Q: The target is a HEAT repeat domain-containing protein from Streptomycetaceae, possibly just one domain of it.

Target sequence: MEYLDLMQYEYRKFPIPMHSIGWLGSKFGLQGSEERDLTVRDVRRLRDASWRLGSVTLGVHECDFCPPGSRFEGNGEYRYYCRSGKVYAAPMMILHYVERHNYHPPVEFLKGMDEIGQLEWDWRAERLLEVLLDASEDIDFRCEAVIDLVNWKDPRVLNALMRSVEDEELVDIAGDEIGRSLGAFMSCGLVGNLSEGPLPEIVKFGIDQTFSQ

Starting binder: MFTISELVEIAADIADRMINGDSRPSGPGPPHPGLLGYQLLKELEDIVDDLTEEEREESAEELREIAEEMMEKSPNPSMGRRLMDVVEEIESS

Structure prediction before any mutation:
């Protein structure tokens, strides 16, 4: 699927409004800004911000700009939560486009990369928390909330993740993602070693994935 | 859109990552075996009725081995049980 850069992103009607970045293909071409070249810092910031994949699928999308049969594929997206309130959604292959095809993302997005970091609690965090804690909510959205809430290193998120461990259906489907999110809090020093506690094995598996690198 | 053969290969990969872990970073990022496993089960359920007799026999044998290993060794054996339910549906169709 292809979208113009900075368009409103409505792929799954996820409750956080987002703008598309880097959903390139043969229909619209490489797009992007010609206002300035990417610096080494720009690429490093993008790579650092692209650390946690969401909306993963079994199907893959191949790069339209590589020779046929290339192994450059993507099956997920990155979501970038900026301090300004903007959220961008990019394909897994955004770094491939930047590095191998000279894709220059819009300047607005690159400035947004400088805003990624510790976020103040706001309506996005409240909405994601509501989604996570609502057992009647679409299970796929609850799983994505597990992933995205780690953008707020806040005790409310930690408490909600610990409560989610008691939700058997959510643990069955996303227990490894709960574990990875708890692992992120452990790696920041905001909570001690949870692997010594009475957690489901799939949650401990997710924690271990965070630390086995 | 997936063939049964592709889904069997995906199932084996998911099972391996759950059971053995990966002491190195996996290819393009770590796998998401819970979410991908859930999608795998839905894809399998969608194609069960359309499999040929040969496809049923071959896939059921391979998927049974995967499901049994998951039930025995996985940190989430309930996914292995759900996969076994699909195997039984394949065999009974």
């Amino acid at each position: 699927m292809e979208y113009l850069d900075l368009m409103q992103y409505e792929y799954r009607k996820f409750p956080i409004p987002m703008h598309s970045i880097g959903w390139l293909g043969s229909k619209f071409g490489l797009q992007g800004s010609e206002e300035r070249d990417l610096t080494v810092r720009d690429v490093r910031r993008l790579r650092d911000a692209s650390w946690r994949l969401g909306s993963v699928t079994l199907g893959v999308h191949e790069c339209d700009f590589c020779p046929p049969g290339s192994r450059f594929e993507g099956n997920g997206e990155y979501r970038y939560y900026c301090r300004s309130g903007k959220v961008y959604a990019a394909p897994m292959m955004i770094l491939h486009y930047v590095e191998r095809h000279n894709y220059h993302p819009p300047v607005e997005f690159l400035k947004g990369m400088d805003e990624i970091g510790q976020l103040e609690w706001d309506w996005r965090a409240e909405r994601l928390l509501e989604v996570l804690l609502d057992a009647s909510e679409d299970i796929d959205f609850r799983c994505e909330a597990v992933i995205d809430l780690v953008n707020w290193k806040d005790p409310r998120v930690l408490n909600a993740l610990m409560r989610s461990v008691e939700d058997e259906e959510l643990v069955d489907i996303a227990g490894d993602e709960i574990g990875r999110s708890l692992g992120a809090f452990m790696s920041c020093g905001l909570v001690g070693n949870l692997s010594e506690g009475p957690l489901p094995e799939i949650v401990k598996f997710g924690i271990d994935q965070t630390f086995s690198q | 859109m997936f063939t049964i053969s592709e889904l069997v290969e995906i199932a084996a990969d998911i099972a391996d990552r759950m059971i053995n872990g990966d002491s190195r970073p996996s290819g393009p990022g770590p796998p998401h075996p819970g979410l991908l496993g859930y999608q795998l089960l839905k894809e399998l359920e969608d194609i069960v009725d359309d499999l040929t007799e040969e496809e049923r026999e071959e896939s059921a044998e391979e998927l049974r081995e995967i499901a049994e290993e998951m039930m025995e060794k996985s940190p989430n054996p309930s996914m292995g049980r759900r996969l076994m339910d699909v195997v039984e549906e394949i065999e009974s169709s």

A: All structures and binding outcomes here are computed predictions, not assay results.

Q: Would Pro33Leu in the binder be a gain or a loss for binding?

A: A predicted gain. At the start of helix 2, leucine keeps proline's contact with target Phe205 and adds a backbone hydrogen bond to target Asp176, plausibly because it has the backbone NH that proline lacks. This becomes the current lead.

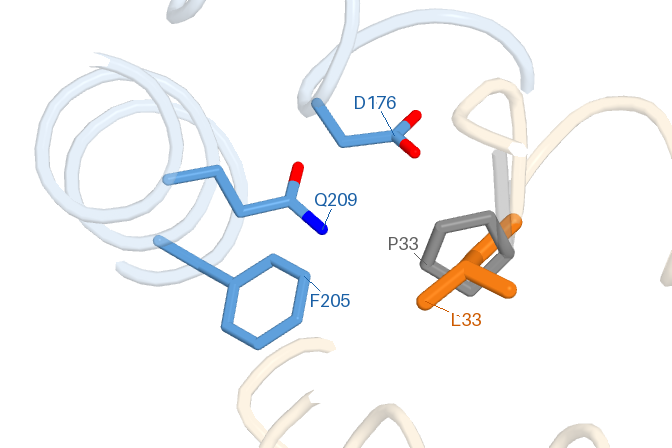
Pro33Leu near Asp176 and Phe205, with the old side chain gray, the new one orange and target residues blue. These views use one predicted model apiece and draw its polar contacts as dashes; a bond that most other predictions lack is treated as absent in the text.

Q: Weaker or stronger: the binder with Leu36His?

A: Weaker, as modelled. In helix 2, leucine lies against target Val56, Thr57 and Leu58. Histidine loses Thr57, and its polar ring probably suits this greasy patch less well. Leucine stays.

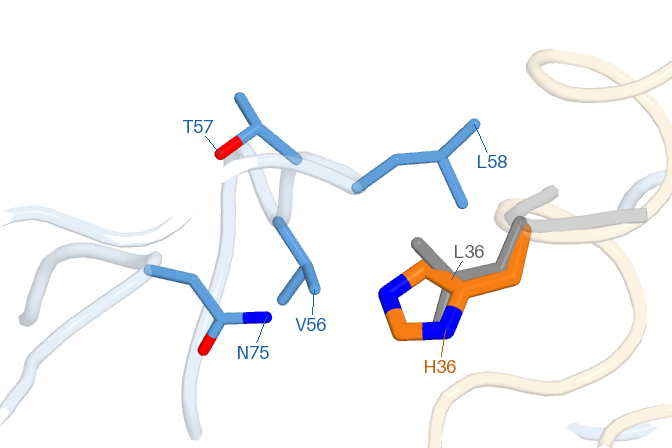
Leu36His beside target Val56, Thr57 and Leu58.

Q: Does Pro31Gly weaken or strengthen binding?

A: It is predicted to strengthen it. Both residues only graze target Asp176, Glu177 and Arg180, but binder His32 now reaches target Leu53. A more flexible loop may let that neighbour settle. Gly31 joins Leu33 in the current lead.

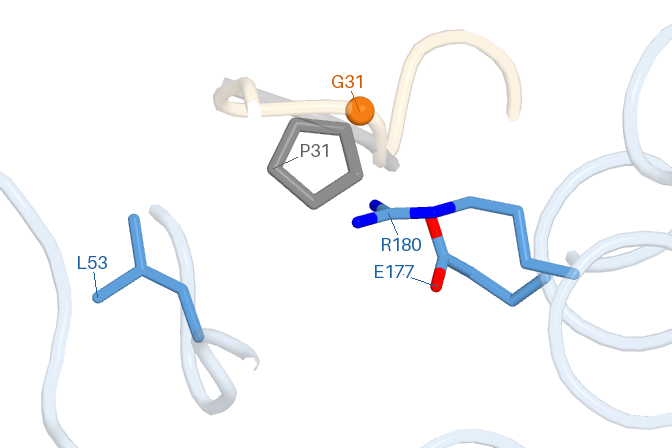
Pro31Gly near target Leu53, Glu177 and Arg180.

Q: Is complex formation favoured or disfavoured by Met18Arg?

A: Strongly disfavoured in the prediction. The helix 1 methionine only brushes target Ile202 and Phe205. Arginine forms a salt bridge with target Asp176, but binder His32 loses its backbone bond to that aspartate, and binder Leu33 leaves Phe205. The new pairing seems to displace more useful contacts.

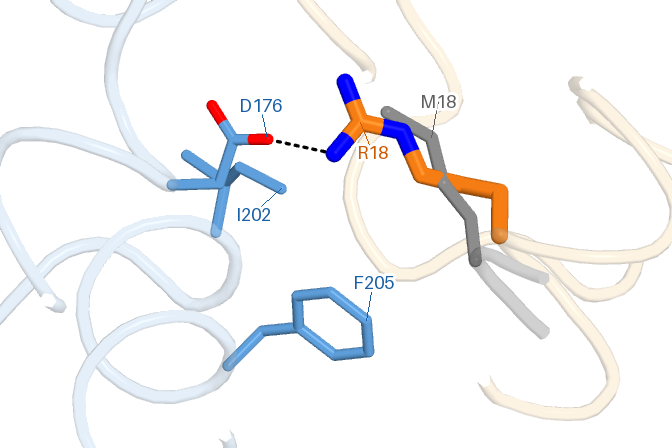
Met18Arg near target Asp176, Ile202 and Phe205.

Q: Suppose someone swaps in Pro28Glu and Pro75Lys. Would that be an upgrade?

A: No, a predicted downgrade. Both sit in loops. Position 28 gives up its contact with target Trp51 and merely skims target Met92. Lys75 keeps target Ile202 and Phe205 but loses Glu201, despite their opposite charges. Either substitution could be responsible.

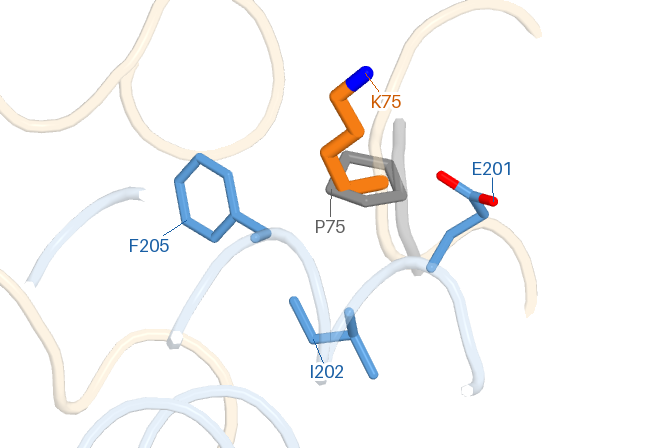
Pro75Lys beside target Glu201, Ile202 and Phe205.

Q: Would Leu33Pro with Leu36Gln hurt how this binder sticks?

A: Yes, it's predicted to hurt badly. Proline forfeits the backbone bond to target Asp176, and neighbouring binder His32 loses hydrogen bonds too. Glutamine trades leucine's nonpolar contact with target Thr57 for a bond to its backbone. Proline already fares worse than leucine at 33, but glutamine's share is unknown.

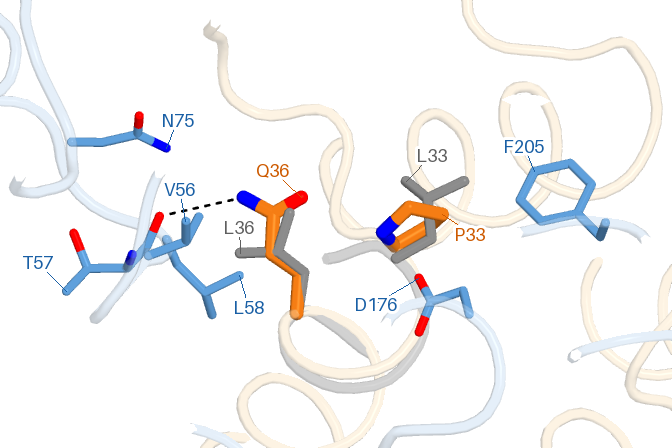
Leu33Pro and Leu36Gln with target Val56, Thr57, Leu58, Asp176 and Phe205.

Q: Is Leu33Phe a gain or a loss?

A: A computed loss. Phenylalanine keeps both the backbone bond to target Asp176 and the contact with target Phe205, so the contacts don't explain it. The rigid ring may simply fit less well.

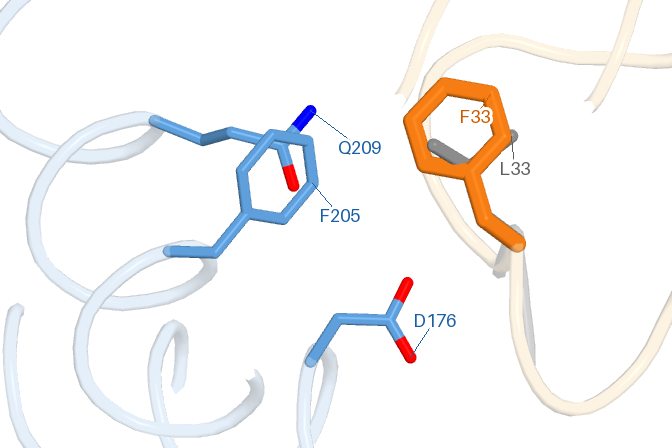
Leu33Phe near target Asp176 and Phe205.

Q: Weaker or stronger with Gly29Tyr and Pro75Leu?

A: Weaker, by prediction. In the loop before helix 2, Tyr29 reaches target Leu58 and bonds to its backbone, where glycine only grazes target Arg180. Leu75, however, keeps target Phe205 while losing Glu201 and Ile202, backbone bond included. That may outweigh the new contacts, though this step cannot separate the substitutions.

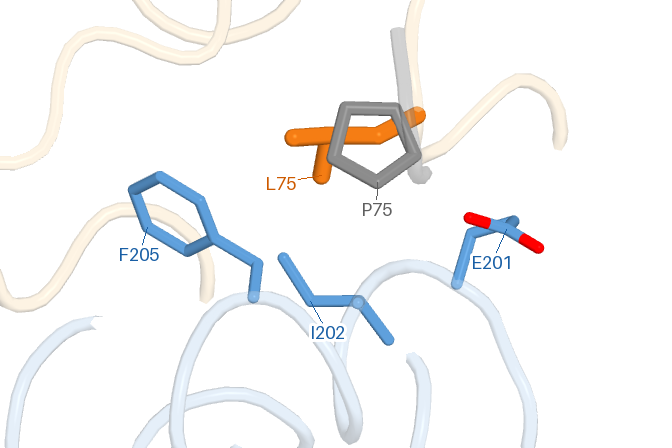
Pro75Leu beside target Glu201, Ile202 and Phe205.

Q: Does Leu33Arg weaken or strengthen binding?

A: It weakens predicted binding sharply. Arginine abandons target Asp176 and Phe205 for Val56 and a salt bridge with Glu177, ending up close to the target's like-charged Arg180. Repulsion and lost hydrophobic contact probably both count.

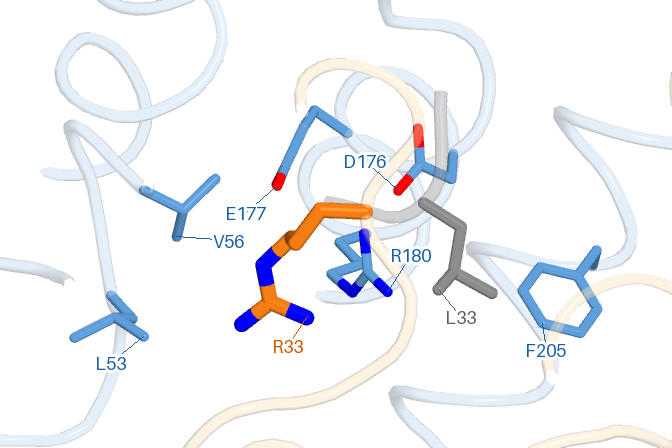
Leu33Arg among target Val56, Asp176, Glu177, Arg180 and Phe205.

Q: Is the complex favoured or disfavoured by Gly31Asp?

A: Disfavoured, as modelled. Like glycine, aspartate hardly meets target Asp176, Glu177 or Arg180, and it only brushes Gln209, so contacts explain little. Since glycine also beats proline here, the loop may need its flexibility.

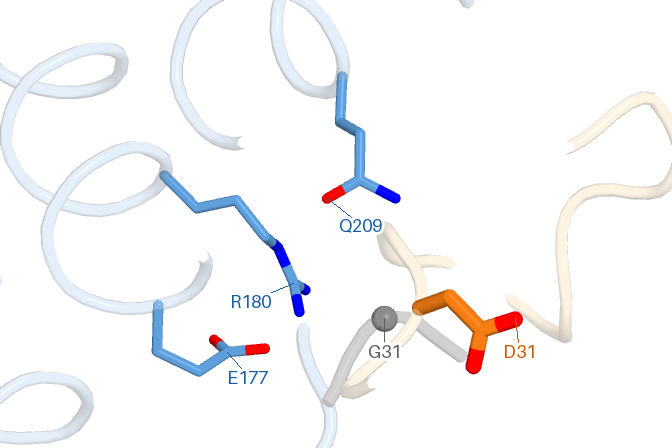
Gly31Asp near target Glu177, Arg180 and Gln209.

Q: Would His32Phe be an upgrade?

A: No, the prediction is a downgrade. At this loop position, phenylalanine keeps histidine's contacts with target Leu53, Val56, Ile147 and Glu177 and adds Gly54, but cannot make the side-chain hydrogen bond to Leu53's backbone. A polar group seems useful here.

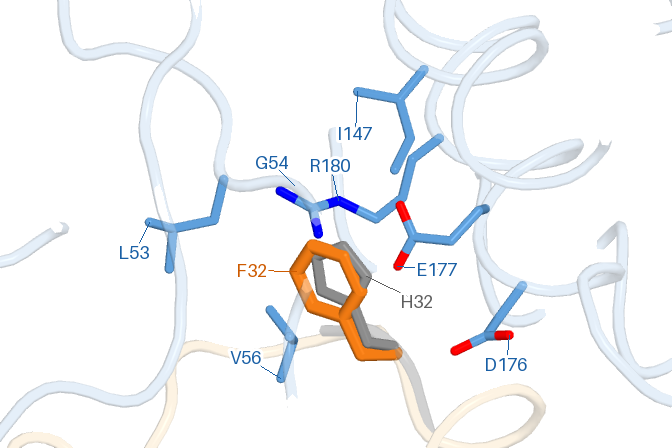
His32Phe among target Leu53, Gly54, Val56, Ile147 and Glu177.

Q: Would His32Glu with Asn76Phe hurt binding?

A: No, it is expected to help. Glu32 bonds to the backbone of target Ser55 and Val56 instead of Leu53, though it sits near the like-charged target Glu144. Loop residue 76 gives up asparagine's bond to the backbone of target Asp172, and its new ring lies against target Asp176, Ile202 and Phe205. Binder Asp22 also gains a salt bridge with target Arg180. Neither substitution can be credited alone, and both enter the current lead.

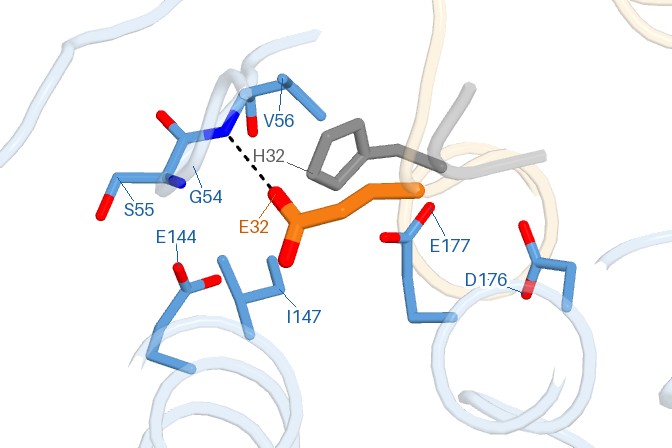
His32Glu near target Ser55, Val56, Glu144 and Glu177.

Q: Gain or loss for Leu35Tyr?

A: Neither, in the prediction. This helix 2 position keeps its contact and backbone bond with target Ile173, and tyrosine adds a hydrogen bond to target Asp140. Binder Gln39 loses its bond to target Leu58, perhaps offsetting that. The current lead keeps leucine.

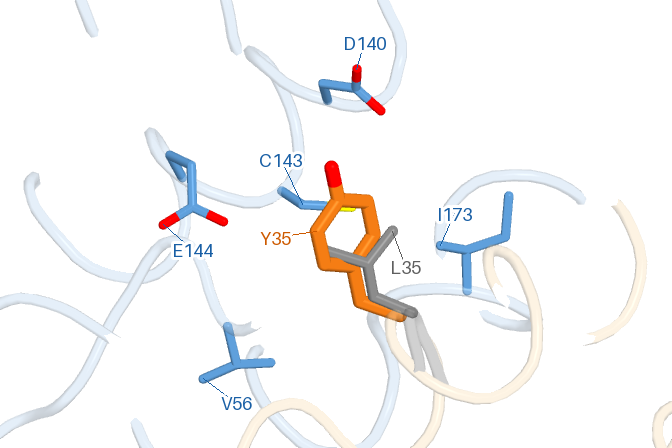
Leu35Tyr near target Asp140 and Ile173.

Q: Weaker or stronger with Leu40Arg?

A: Predicted to be much weaker. Leucine in helix 2 rests against target Leu58. With arginine, the binder cannot be placed reliably, so its contacts are unknown. A charge may be unwelcome at this hydrophobic spot, or may disturb the binder's fold.

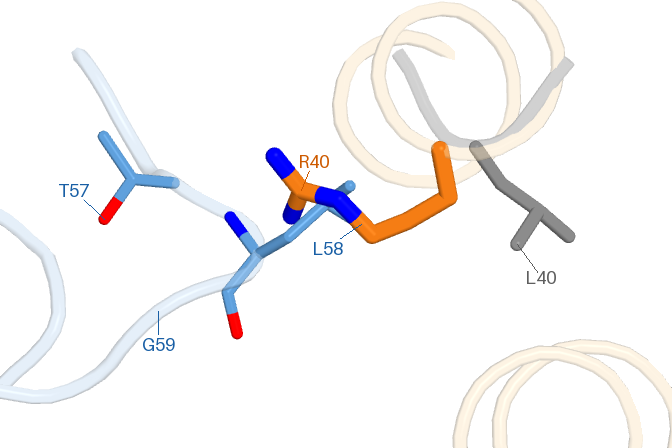
Leu40Arg, laid onto the earlier design's pose, near target Thr57, Leu58 and Gly59.

Q: Does Pro28Leu weaken or strengthen binding?

A: It weakens it greatly in the model. Proline here only skims target Val60 and Asn75, whereas leucine meets target Met92. The pose shifts, the binder's loop engages target Phe72 and Glu73, and binder Asp22 loses target Arg180 and Gln209. Proline may matter mainly for the loop's shape.

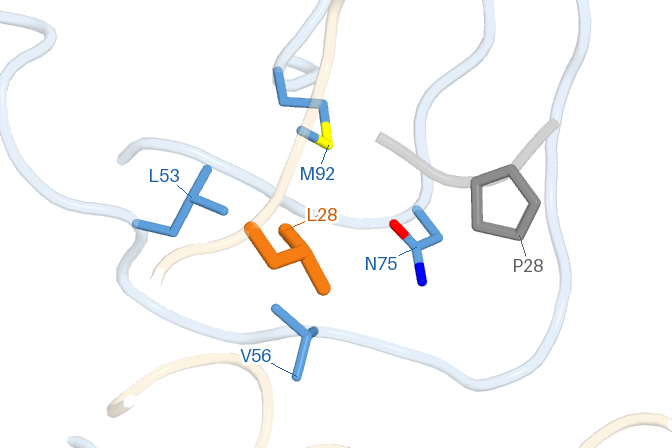
Pro28Leu, with the old binder laid onto the new pose, near target Asn75 and Met92.

Q: Is complex formation favoured or disfavoured by Phe2Met?

A: Neither; it is predicted to be about the same. Near the binder's N-terminus, methionine keeps phenylalanine's contact with target Leu58 and drops Gly59, which appears dispensable. The current lead is unchanged.

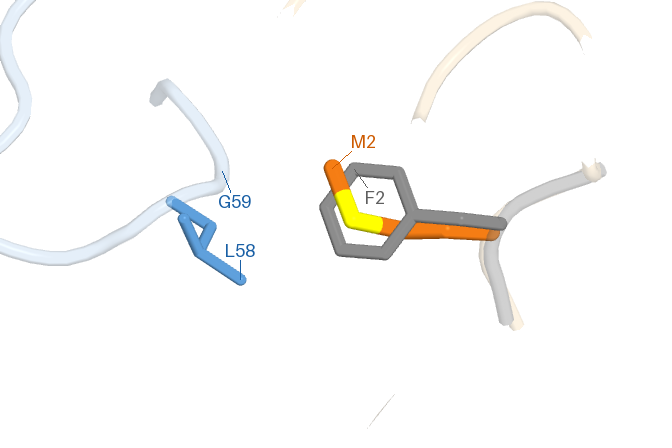
Phe2Met beside target Leu58 and Gly59.

Q: Suppose someone swaps in Gly27Ser. An upgrade?

A: No, more of a wash, as computed. The loop glycine has no lasting target contact. Serine touches target Glu73 and bonds to its backbone, while binder Phe2 loses target Gly59. A bond from a flexible loop may be worth little, and glycine stays.

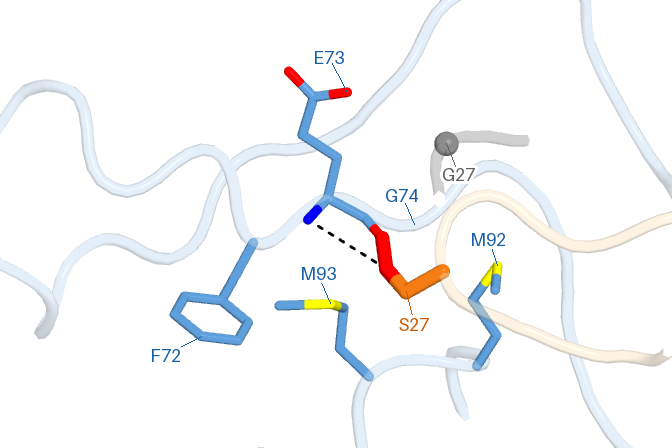
Gly27Ser, with the old binder laid onto the new pose, near target Phe72, Glu73 and Gly74.

Q: Would Leu35Phe with Leu36Tyr hurt how the binder sticks?

A: Yes, it's predicted to hurt. Phe35 keeps target Ile173 and adds Asp140, while Tyr36 retains target Val56, Thr57 and Leu58. Binder Gln39 and Pro77 lose contacts, but they also do with Leu35Tyr, at no predicted cost. The bulk at 36 is therefore a suspect, though it isn't isolated.

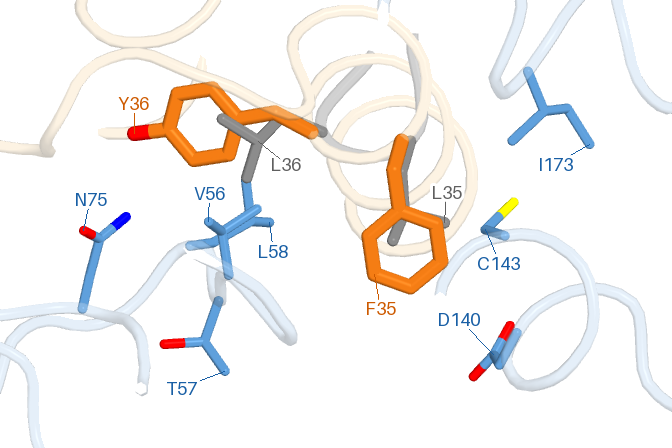
Leu35Phe and Leu36Tyr with target Val56, Thr57, Leu58, Asp140 and Ile173.

Q: Which design comes out best overall?

A: The one carrying Pro31Gly, His32Glu, Pro33Leu and Asn76Phe. It is predicted to bind far better than the start, with a confidently modelled interface.

Final binder: MFTISELVEIAADIADRMINGDSRPSGPGPGELGLLGYQLLKELEDIVDDLTEEEREESAEELREIAEEMMEKSPFPSMGRRLMDVVEEIESS

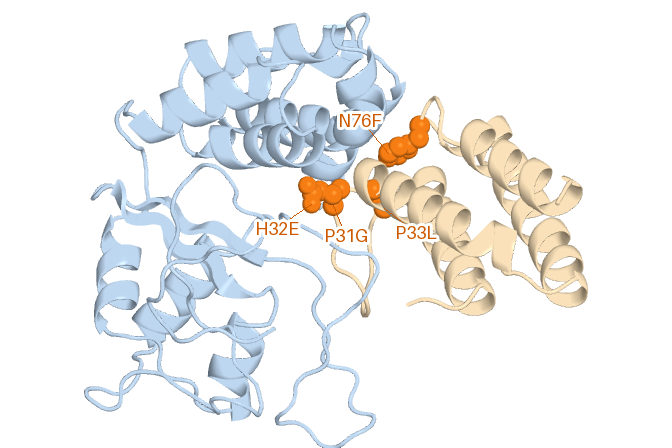
The whole final complex, with the target pale blue, the binder pale orange and side chains that differ from the start as orange spheres.

Q: What does this target want from a binder?

A: The predictions favour hydrophobic cover on two patches. Binder Leu36 and Leu40 meet the target's loop around Leu58, with Gln39 bonding to its backbone. Binder Leu33, Pro75 and Phe76 gather around target Phe205, with Leu33 also offering a backbone bond to target Asp176. Between the patches, binder position 35 takes leucine or tyrosine against target Ile173.

In the loop before helix 2, they favour proline at 28, glycine at 31 and a side chain at 32 that can bond to the target's backbone, though Glu32's advantage is seen only alongside Phe76. Binder Asp22 pairs with target Arg180, and binder Ser78 and Arg82 with target Asp172, but none of these binder positions is varied.

They argue against arginine at binder positions 18, 33 and 40, proline or phenylalanine at 33, and histidine at 36. Replacing Pro75 also looks risky, though it is only changed in pairs. A new salt bridge or hydrogen bond seems a poor trade when it displaces contacts that already fit.